Side-chain changes in a minibinder designed against DNA primase

The target was a DNA primase from Rhodobacterales, possibly a single domain of it, with this sequence: MRPMLIAAFCLLPVMAVAENPMCAPTGEIVALAVEARKSGEEGPAAITAITAEMTGDVALYAPAVQPLVDWVYSLDEAQLAEDVAGSYVTQCEAQ

Its site was a mostly helical surface presenting prolines, aromatic rings and polar side chains. The starting binder had 64 residues: MLEKFEKKIEKLIEEAKKNGNKEFLRMIENIAYTVMRFHFPKKGEEEEVEKFLEKIKEEIKELQ

Predicted structure:
Amino acid sequence: MRPMLIAAFCLLPVMAVAENPMCAPTGEIVALAVEARKSGEEGPAAITAITAEMTGDVALYAPAVQPLVDWVYSLDEAQLAEDVAGSYVTQCEAQ
Amino acid sequence: MLEKFEKKIEKLIEEAKKNGNKEFLRMIENIAYTVMRFHFPKKGEEEEVEKFLEKIKEEIKELQ
């Protein structure tokens, strides 16, 4: 008898221990918005591009793209230079 | 910018109310609190942020 398959399943759901499952996917939206803004992309174009990536399991988070991109585009340069996505996820998970 | 973000949050809350989607409502609340408390209040906006967060807390409480 080899219980290794059970142990492998226990390792796979590391993300499942997150108590707020929307924090990681919405944090990815924030990261994409920061990259878009730093690259000089216009806010509406970033919303369109990021929304197009909200497919499959994360499609339900598409409505969050616009408010999160708008927020990221409202940051000043000092704020943008920080780890915005990491700070967002940390605070999201603390709620 | 703050005012536009607030209007978008209110619109999402209204959509969640229409659909009866309590999971979506919790997502909206977490996003609003995270963004407004930690990344939005520029100097001088702290009172408006707290008033808005209290407002949406009461709106969401009425749906529970």

In the starting model, the binder's first helix placed Phe5 against target Pro67 and Trp71, and Lys8 against target Gln66. Its second helix ran from Phe24, on target Pro63, to Thr34, Val35 and Phe38, which together covered target Trp71, Tyr88, Gln91 and Cys92. All structures and binding outcomes here were predicted by computer rather than measured. Each candidate was made by changing the running best binder and was compared with it.

His39Tyr + Glu58Lys left predicted binding about the same and was not kept. Binder His39 had only grazed target Trp71, Leu75 and Gln79, whereas the tyrosine lay against Trp71 and hydrogen-bonded to the backbone of target Tyr88. Binder position 58 made no lasting contact in either form. The added contacts brought no evident net benefit.

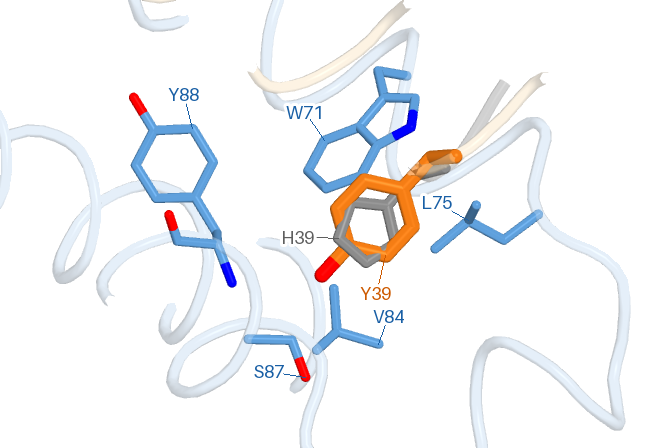
His39Tyr, with the old side chain in gray, the new one in orange, and target residues including Trp71, Leu75 and Tyr88 in blue. Each close-up shows one of several predicted models, with close polar atoms joined by dashes; only those that persist from model to model count as bonds in the text.

Thr34Tyr + Phe38Asn scored below the starting design and was dropped. Binder Thr34 had rested on target Tyr88, Gln91 and Cys92, and binder Phe38 on Gln91. The candidate could not be placed reliably on the target, so crowding by tyrosine and the loss of a nonpolar ring were only possible explanations.

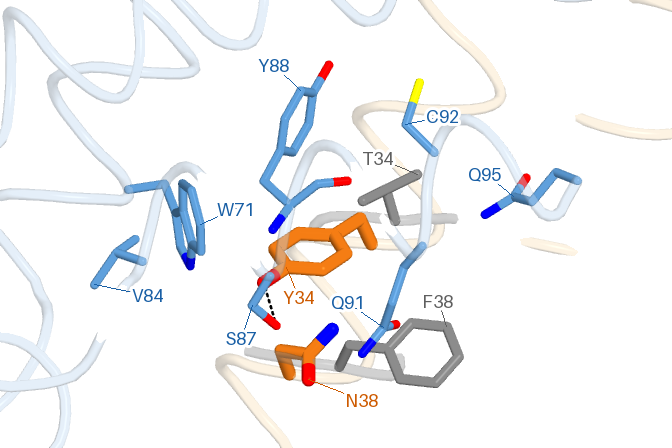
Thr34Tyr + Phe38Asn near target Trp71, Tyr88, Gln91 and Cys92.

Lys8Tyr + Ile31Tyr was predicted to bind worse and was discarded. Binder Lys8 had contacted target Gln66, while binder Ile31 lightly touched target Ala64, Leu68 and Tyr88. Either ring may have been too bulky, but there was no dependable model of the complex to show this.

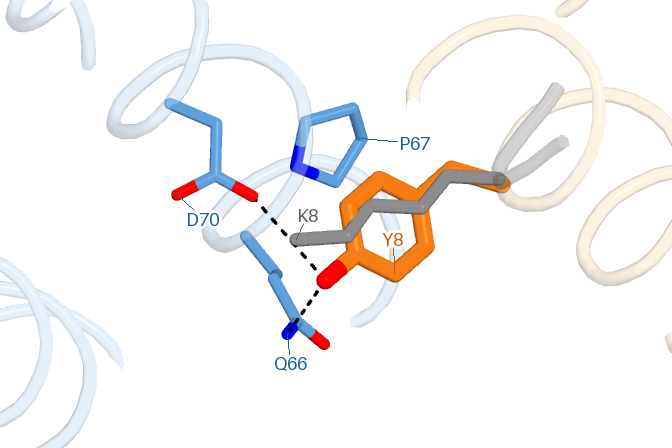
Lys8Tyr beside target Gln66, Pro67 and Asp70.

Lys8Ser + Thr34Val scored above the starting design and became the running best. Where lysine had met target Gln66, the short serine sat against target Pro67 and hydrogen-bonded to target Asp70. Valine, which has a methyl in place of threonine's hydroxyl, kept the earlier contacts and added target Gln95. Binder Ile9, Leu12 and Ile31 also came to rest on target Pro67, Pro63 and Met22, respectively. Closer seating of the helices was a plausible cause, though neither change was tested alone.

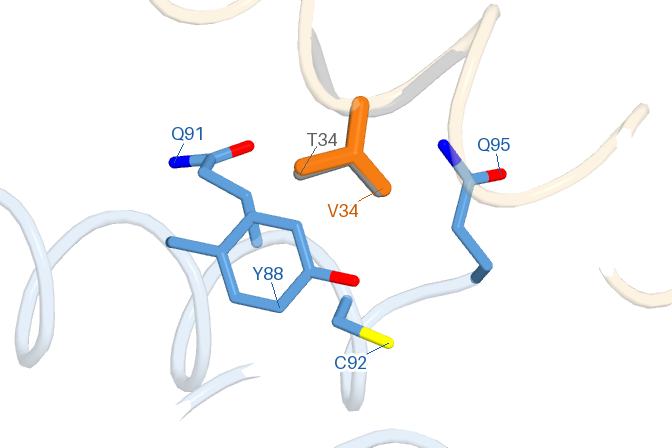
Thr34Val among target Tyr88, Gln91, Cys92 and Gln95.

Ile9Val + Asn30Thr scored about level with the running best, which was retained. The shorter valine nearly lost isoleucine's contact with target Pro67, while threonine met target Met22 and Gln95 as asparagine had. Both positions appeared to tolerate these modest changes.

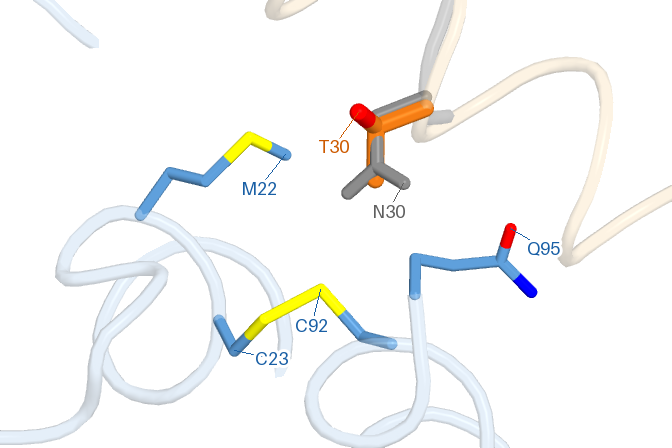
Asn30Thr near target Met22, Cys23, Cys92 and Gln95.

With Tyr33Glu + Phe38Leu, predicted binding was stronger, and both changes were carried forward. Leucine kept phenylalanine's contacts with target Trp71, Ser87 and Gln91 and also reached target Tyr88. Binder position 33 only brushed target Gln95 before and after. Elsewhere, binder His39 gained a hydrogen bond to target Trp71, and binder Asn30 stopped packing against Gln95. A branched aliphatic side chain may have fitted between the target's rings better than a flat phenyl group, although the glutamate could also have contributed.

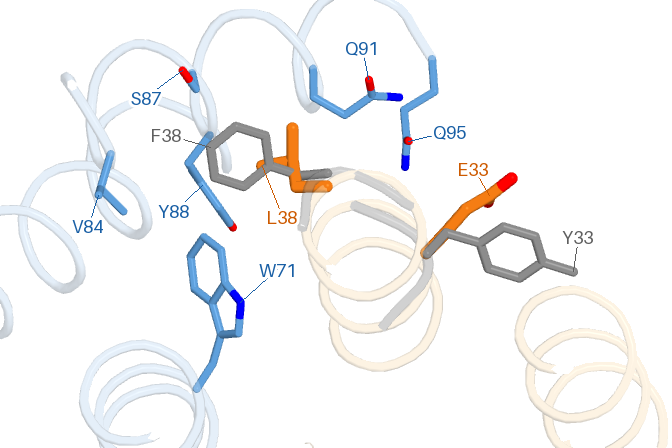
Phe38Leu + Tyr33Glu with target Trp71, Ser87, Tyr88, Gln91 and Gln95.

Phe24Val + Val35Met was expected to reduce affinity and was not adopted. Binder position 24 stayed on target Pro63. Binder Val35 had contacted target Trp71, and methionine reached further, to target Pro67 and Leu68, while its backbone hydrogen-bonded to Trp71. Binder Met27 and His39 also gained contacts, but binder Lys4 left target Asp70, and binder Phe5 and Ser8 left Pro67. The longer side chain may have won its place at the expense of the first helix.

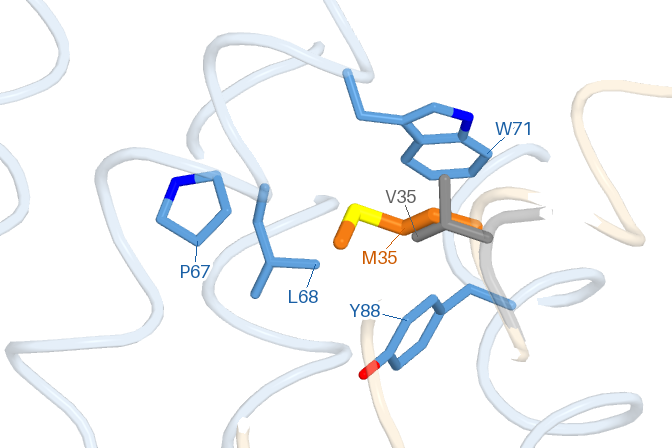
Val35Met beside target Pro67, Leu68, Trp71 and Tyr88.

Predicted binding was weaker for Lys4Arg + Val34Tyr, so the running best stood. Arginine lay against target Asp70 as lysine had. Tyrosine kept valine's contacts with target Tyr88, Gln91 and Cys92, reached target Gln95 and hydrogen-bonded to the Cys92 backbone. These contacts did not explain the decline, though accommodating a large ring may have carried a cost.

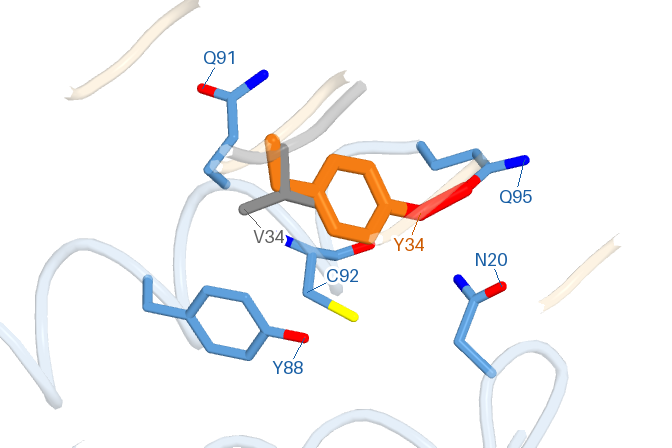
Val34Tyr with target Tyr88, Gln91, Cys92 and Gln95.

Phe5Met + Val34Phe scored far below the running best and was rejected. Binder position 5 exchanged target Pro67 for Asp70 while keeping Trp71, and position 34 left target Cys92 and picked up Trp71 and Ser87. The whole binder shifted, losing the contacts of its Ile9 with target Pro67 and of its Asn30 and Ile31 with target Met22. New contacts, including a salt bridge from binder Lys4 to Asp70, evidently did not compensate. The ring added at 34, the ring removed at 5, or both may have unseated the helices.

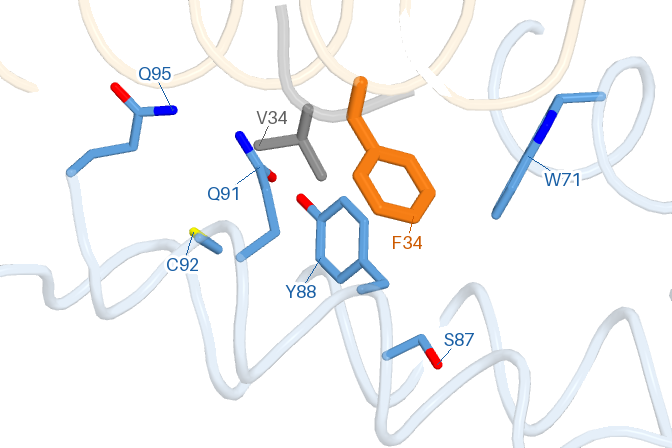
Val34Phe near target Trp71, Ser87, Tyr88, Gln91 and Cys92.

Met1Asn was predicted to bind better and was kept. The binder's first residue only skimmed target Ser74, whether as nonpolar methionine or polar asparagine, so the contacts offered no reason for the gain.

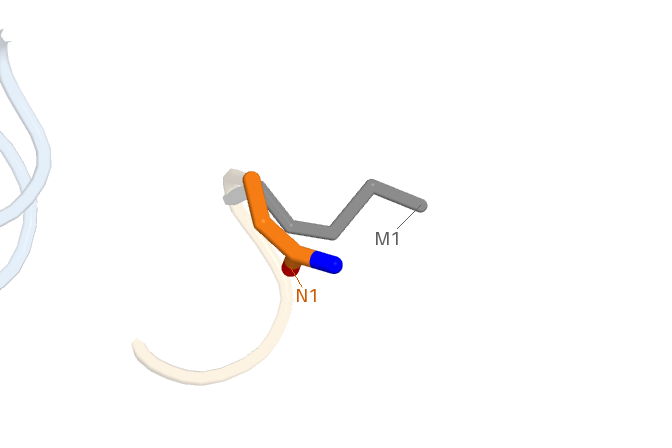
Met1Asn, with no target residue close enough to be drawn.

Phe24Leu + Leu63Phe scored above the running best and replaced it. Leucine took over the ring's contact with target Pro63, a nonpolar surface that an aliphatic side chain can also cover. Binder position 63, in the third helix, had no persistent target contact either way. With the contacts unchanged, the gain could not be assigned to either change.

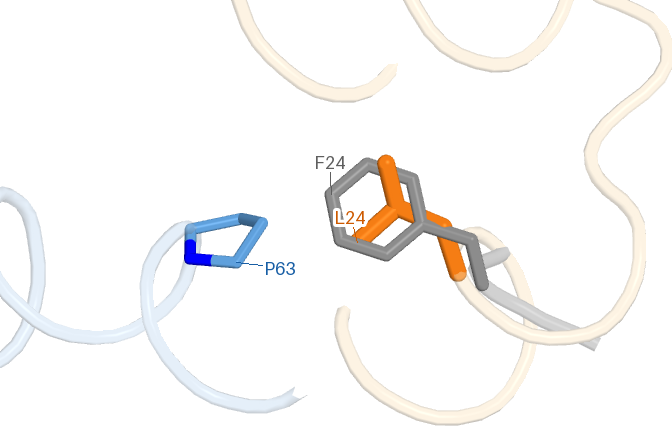
Phe24Leu beside target Pro63.

Arg37Lys made little difference to predicted binding and was not retained. Lysine preserved the positive charge and the contact with target Gln91, and added a hydrogen bond to target Gln95, which binder Val34 now also touched. Such bonds compete with water, which may be why this one added little.

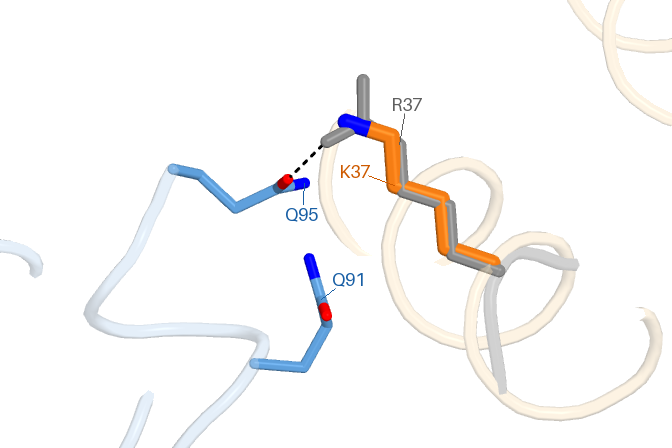
Arg37Lys with target Gln91 and Gln95.

Glu6Lys + Asn19Ser was expected to enhance affinity and was carried forward. Neither position, both in the binder's first helix, held a steady target contact before or after, although binder Val34 gained one with target Gln95. Any effect was presumably indirect, perhaps through overall charge or the conformation of the helix.

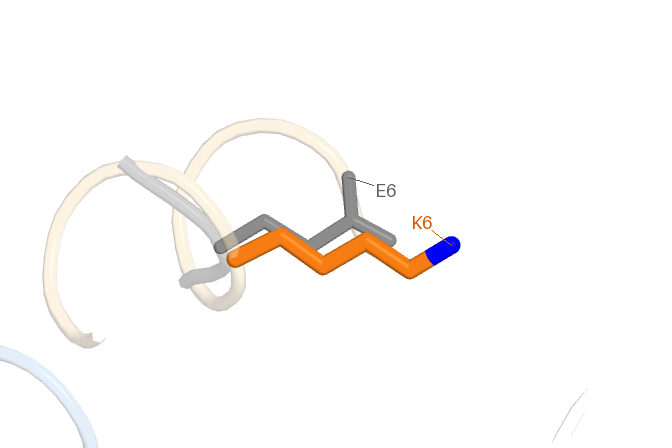
Glu6Lys, with no target residue near enough to appear.

For Asn30Ile + Leu38Asn, predicted binding was far weaker, and the pair was dropped. Isoleucine touched target Met22 and Gln95 but lacked the backbone hydrogen bond that binder Asn30 had by then formed with Gln95. Asparagine at binder position 38 hydrogen-bonded to target Gln91 but gave up leucine's contacts with target Trp71, Ser87 and Tyr88. Binder His39 lost its hydrogen bond to Trp71 and instead leaned on that ring, as did binder Phe40. Removing leucine from the aromatic patch was a likely cost, though it was not isolated.

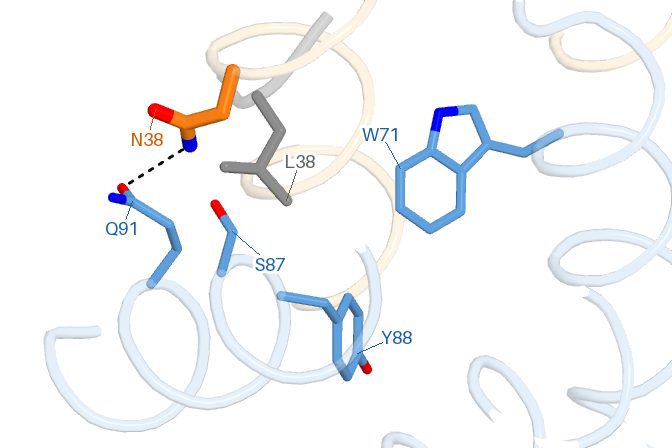
Leu38Asn among target Trp71, Ser87, Tyr88 and Gln91.

Arg37Lys + Glu45Phe was predicted to bind worse and was set aside. Lysine again kept target Gln91 and hydrogen-bonded to target Gln95, while binder Glu33 lost its contact with Gln95. Binder position 45 had no stable target contact in either form. Because Arg37Lys alone had been neutral in an earlier design, the likelier cause was trading a charge for a hydrophobic ring in the third helix.

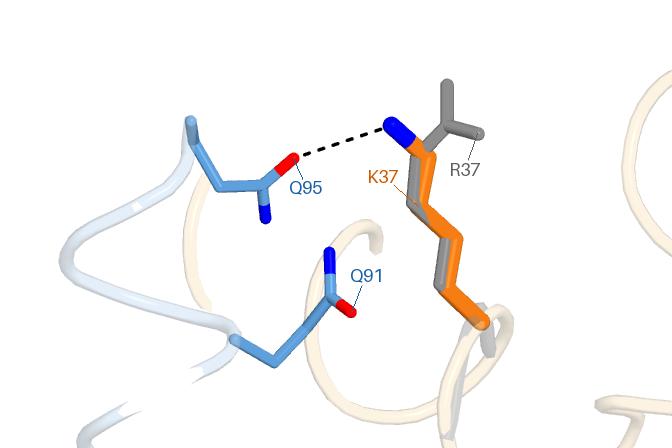
Arg37Lys next to target Gln91 and Gln95.

Pro41Gly scored about the same as the running best and was not kept. Neither residue engaged the target from this binder loop, and the greater backbone freedom of glycine had no apparent effect.

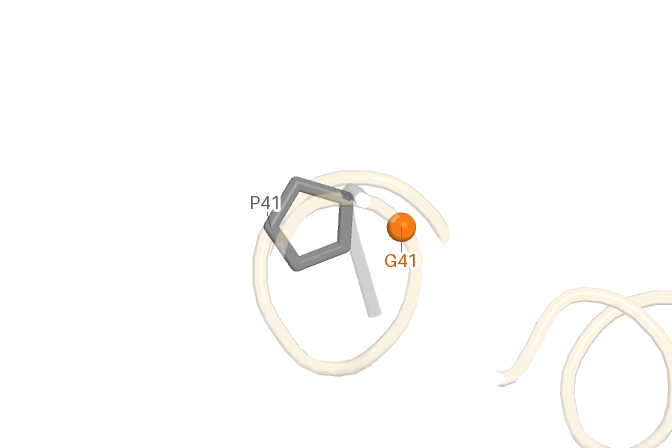
Pro41Gly, with no target residue within drawing range.

Ser8Gln + Leu38Tyr was expected to reduce affinity greatly and was rejected. Glutamine reproduced serine's contact with target Pro67 and its hydrogen bond to target Asp70. Tyrosine kept target Gln91 but lost Trp71, Ser87 and Tyr88. Binder Phe5 and Ile9 also came away from target Trp71 and Pro67, respectively, while binder Lys4 switched from packing to a salt bridge with Asp70, and binder Glu23 and Met27 found new contacts. The tyrosine may have been too large for leucine's place, although the longer glutamine could also have displaced the first helix.

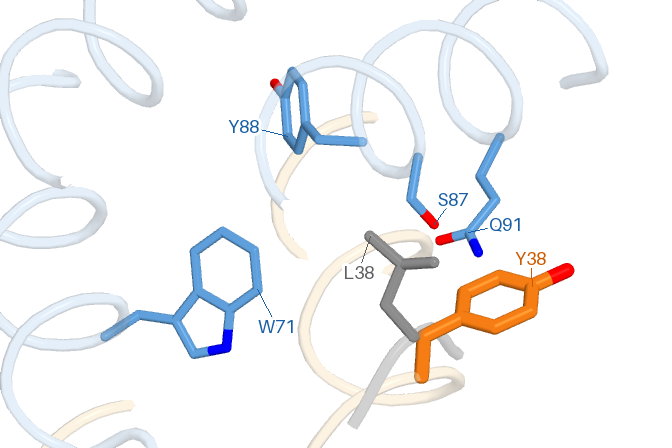
Leu38Tyr near target Trp71, Ser87, Tyr88 and Gln91.

The best design overall carried Met1Asn + Glu6Lys + Lys8Ser + Asn19Ser + Phe24Leu + Tyr33Glu + Thr34Val + Phe38Leu + Leu63Phe. It was predicted to bind far better than the start, with a confidently modelled interface. Its sequence was: NLEKFKKSIEKLIEEAKKSGNKELLRMIENIAEVVMRLHFPKKGEEEEVEKFLEKIKEEIKEFQ

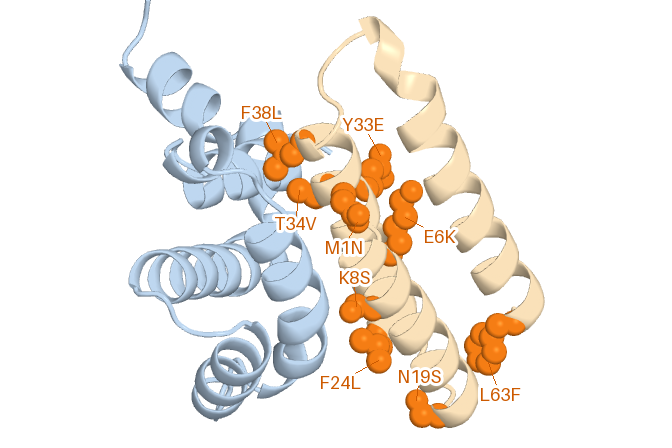
The final complex, with the target in pale blue, the binder in pale orange and the side chains that differ from the start as orange spheres.

Against this target, the predictions favored compact aliphatic side chains along the binder's second helix. Val34 lay on target Tyr88, Gln91, Cys92 and Gln95, Val35 on target Trp71, and Leu38 across target Trp71, Ser87, Tyr88 and Gln91. Binder Leu24 and Ile31 extended this surface to target Pro63, Ala64 and Leu68, and binder Asn30 and His39 supplied hydrogen bonds. On the first helix, the favored arrangement put nonpolar Phe5, Ile9 and Leu12 around target Pro67, with a small Ser8 bonded to target Asp70.

The predictions disfavored candidates with an aromatic ring at binder position 34, asparagine or tyrosine at 38, methionine at 35, or tyrosines at 8 and 31, though all of these came in paired changes. Added hydrogen bonds and salt bridges did not reliably improve predicted binding, and some gains arose at positions with little or no target contact. Overall, the predictions favored keeping both helices seated on the target's prolines and aromatic rings over reaching for extra contacts with larger side chains.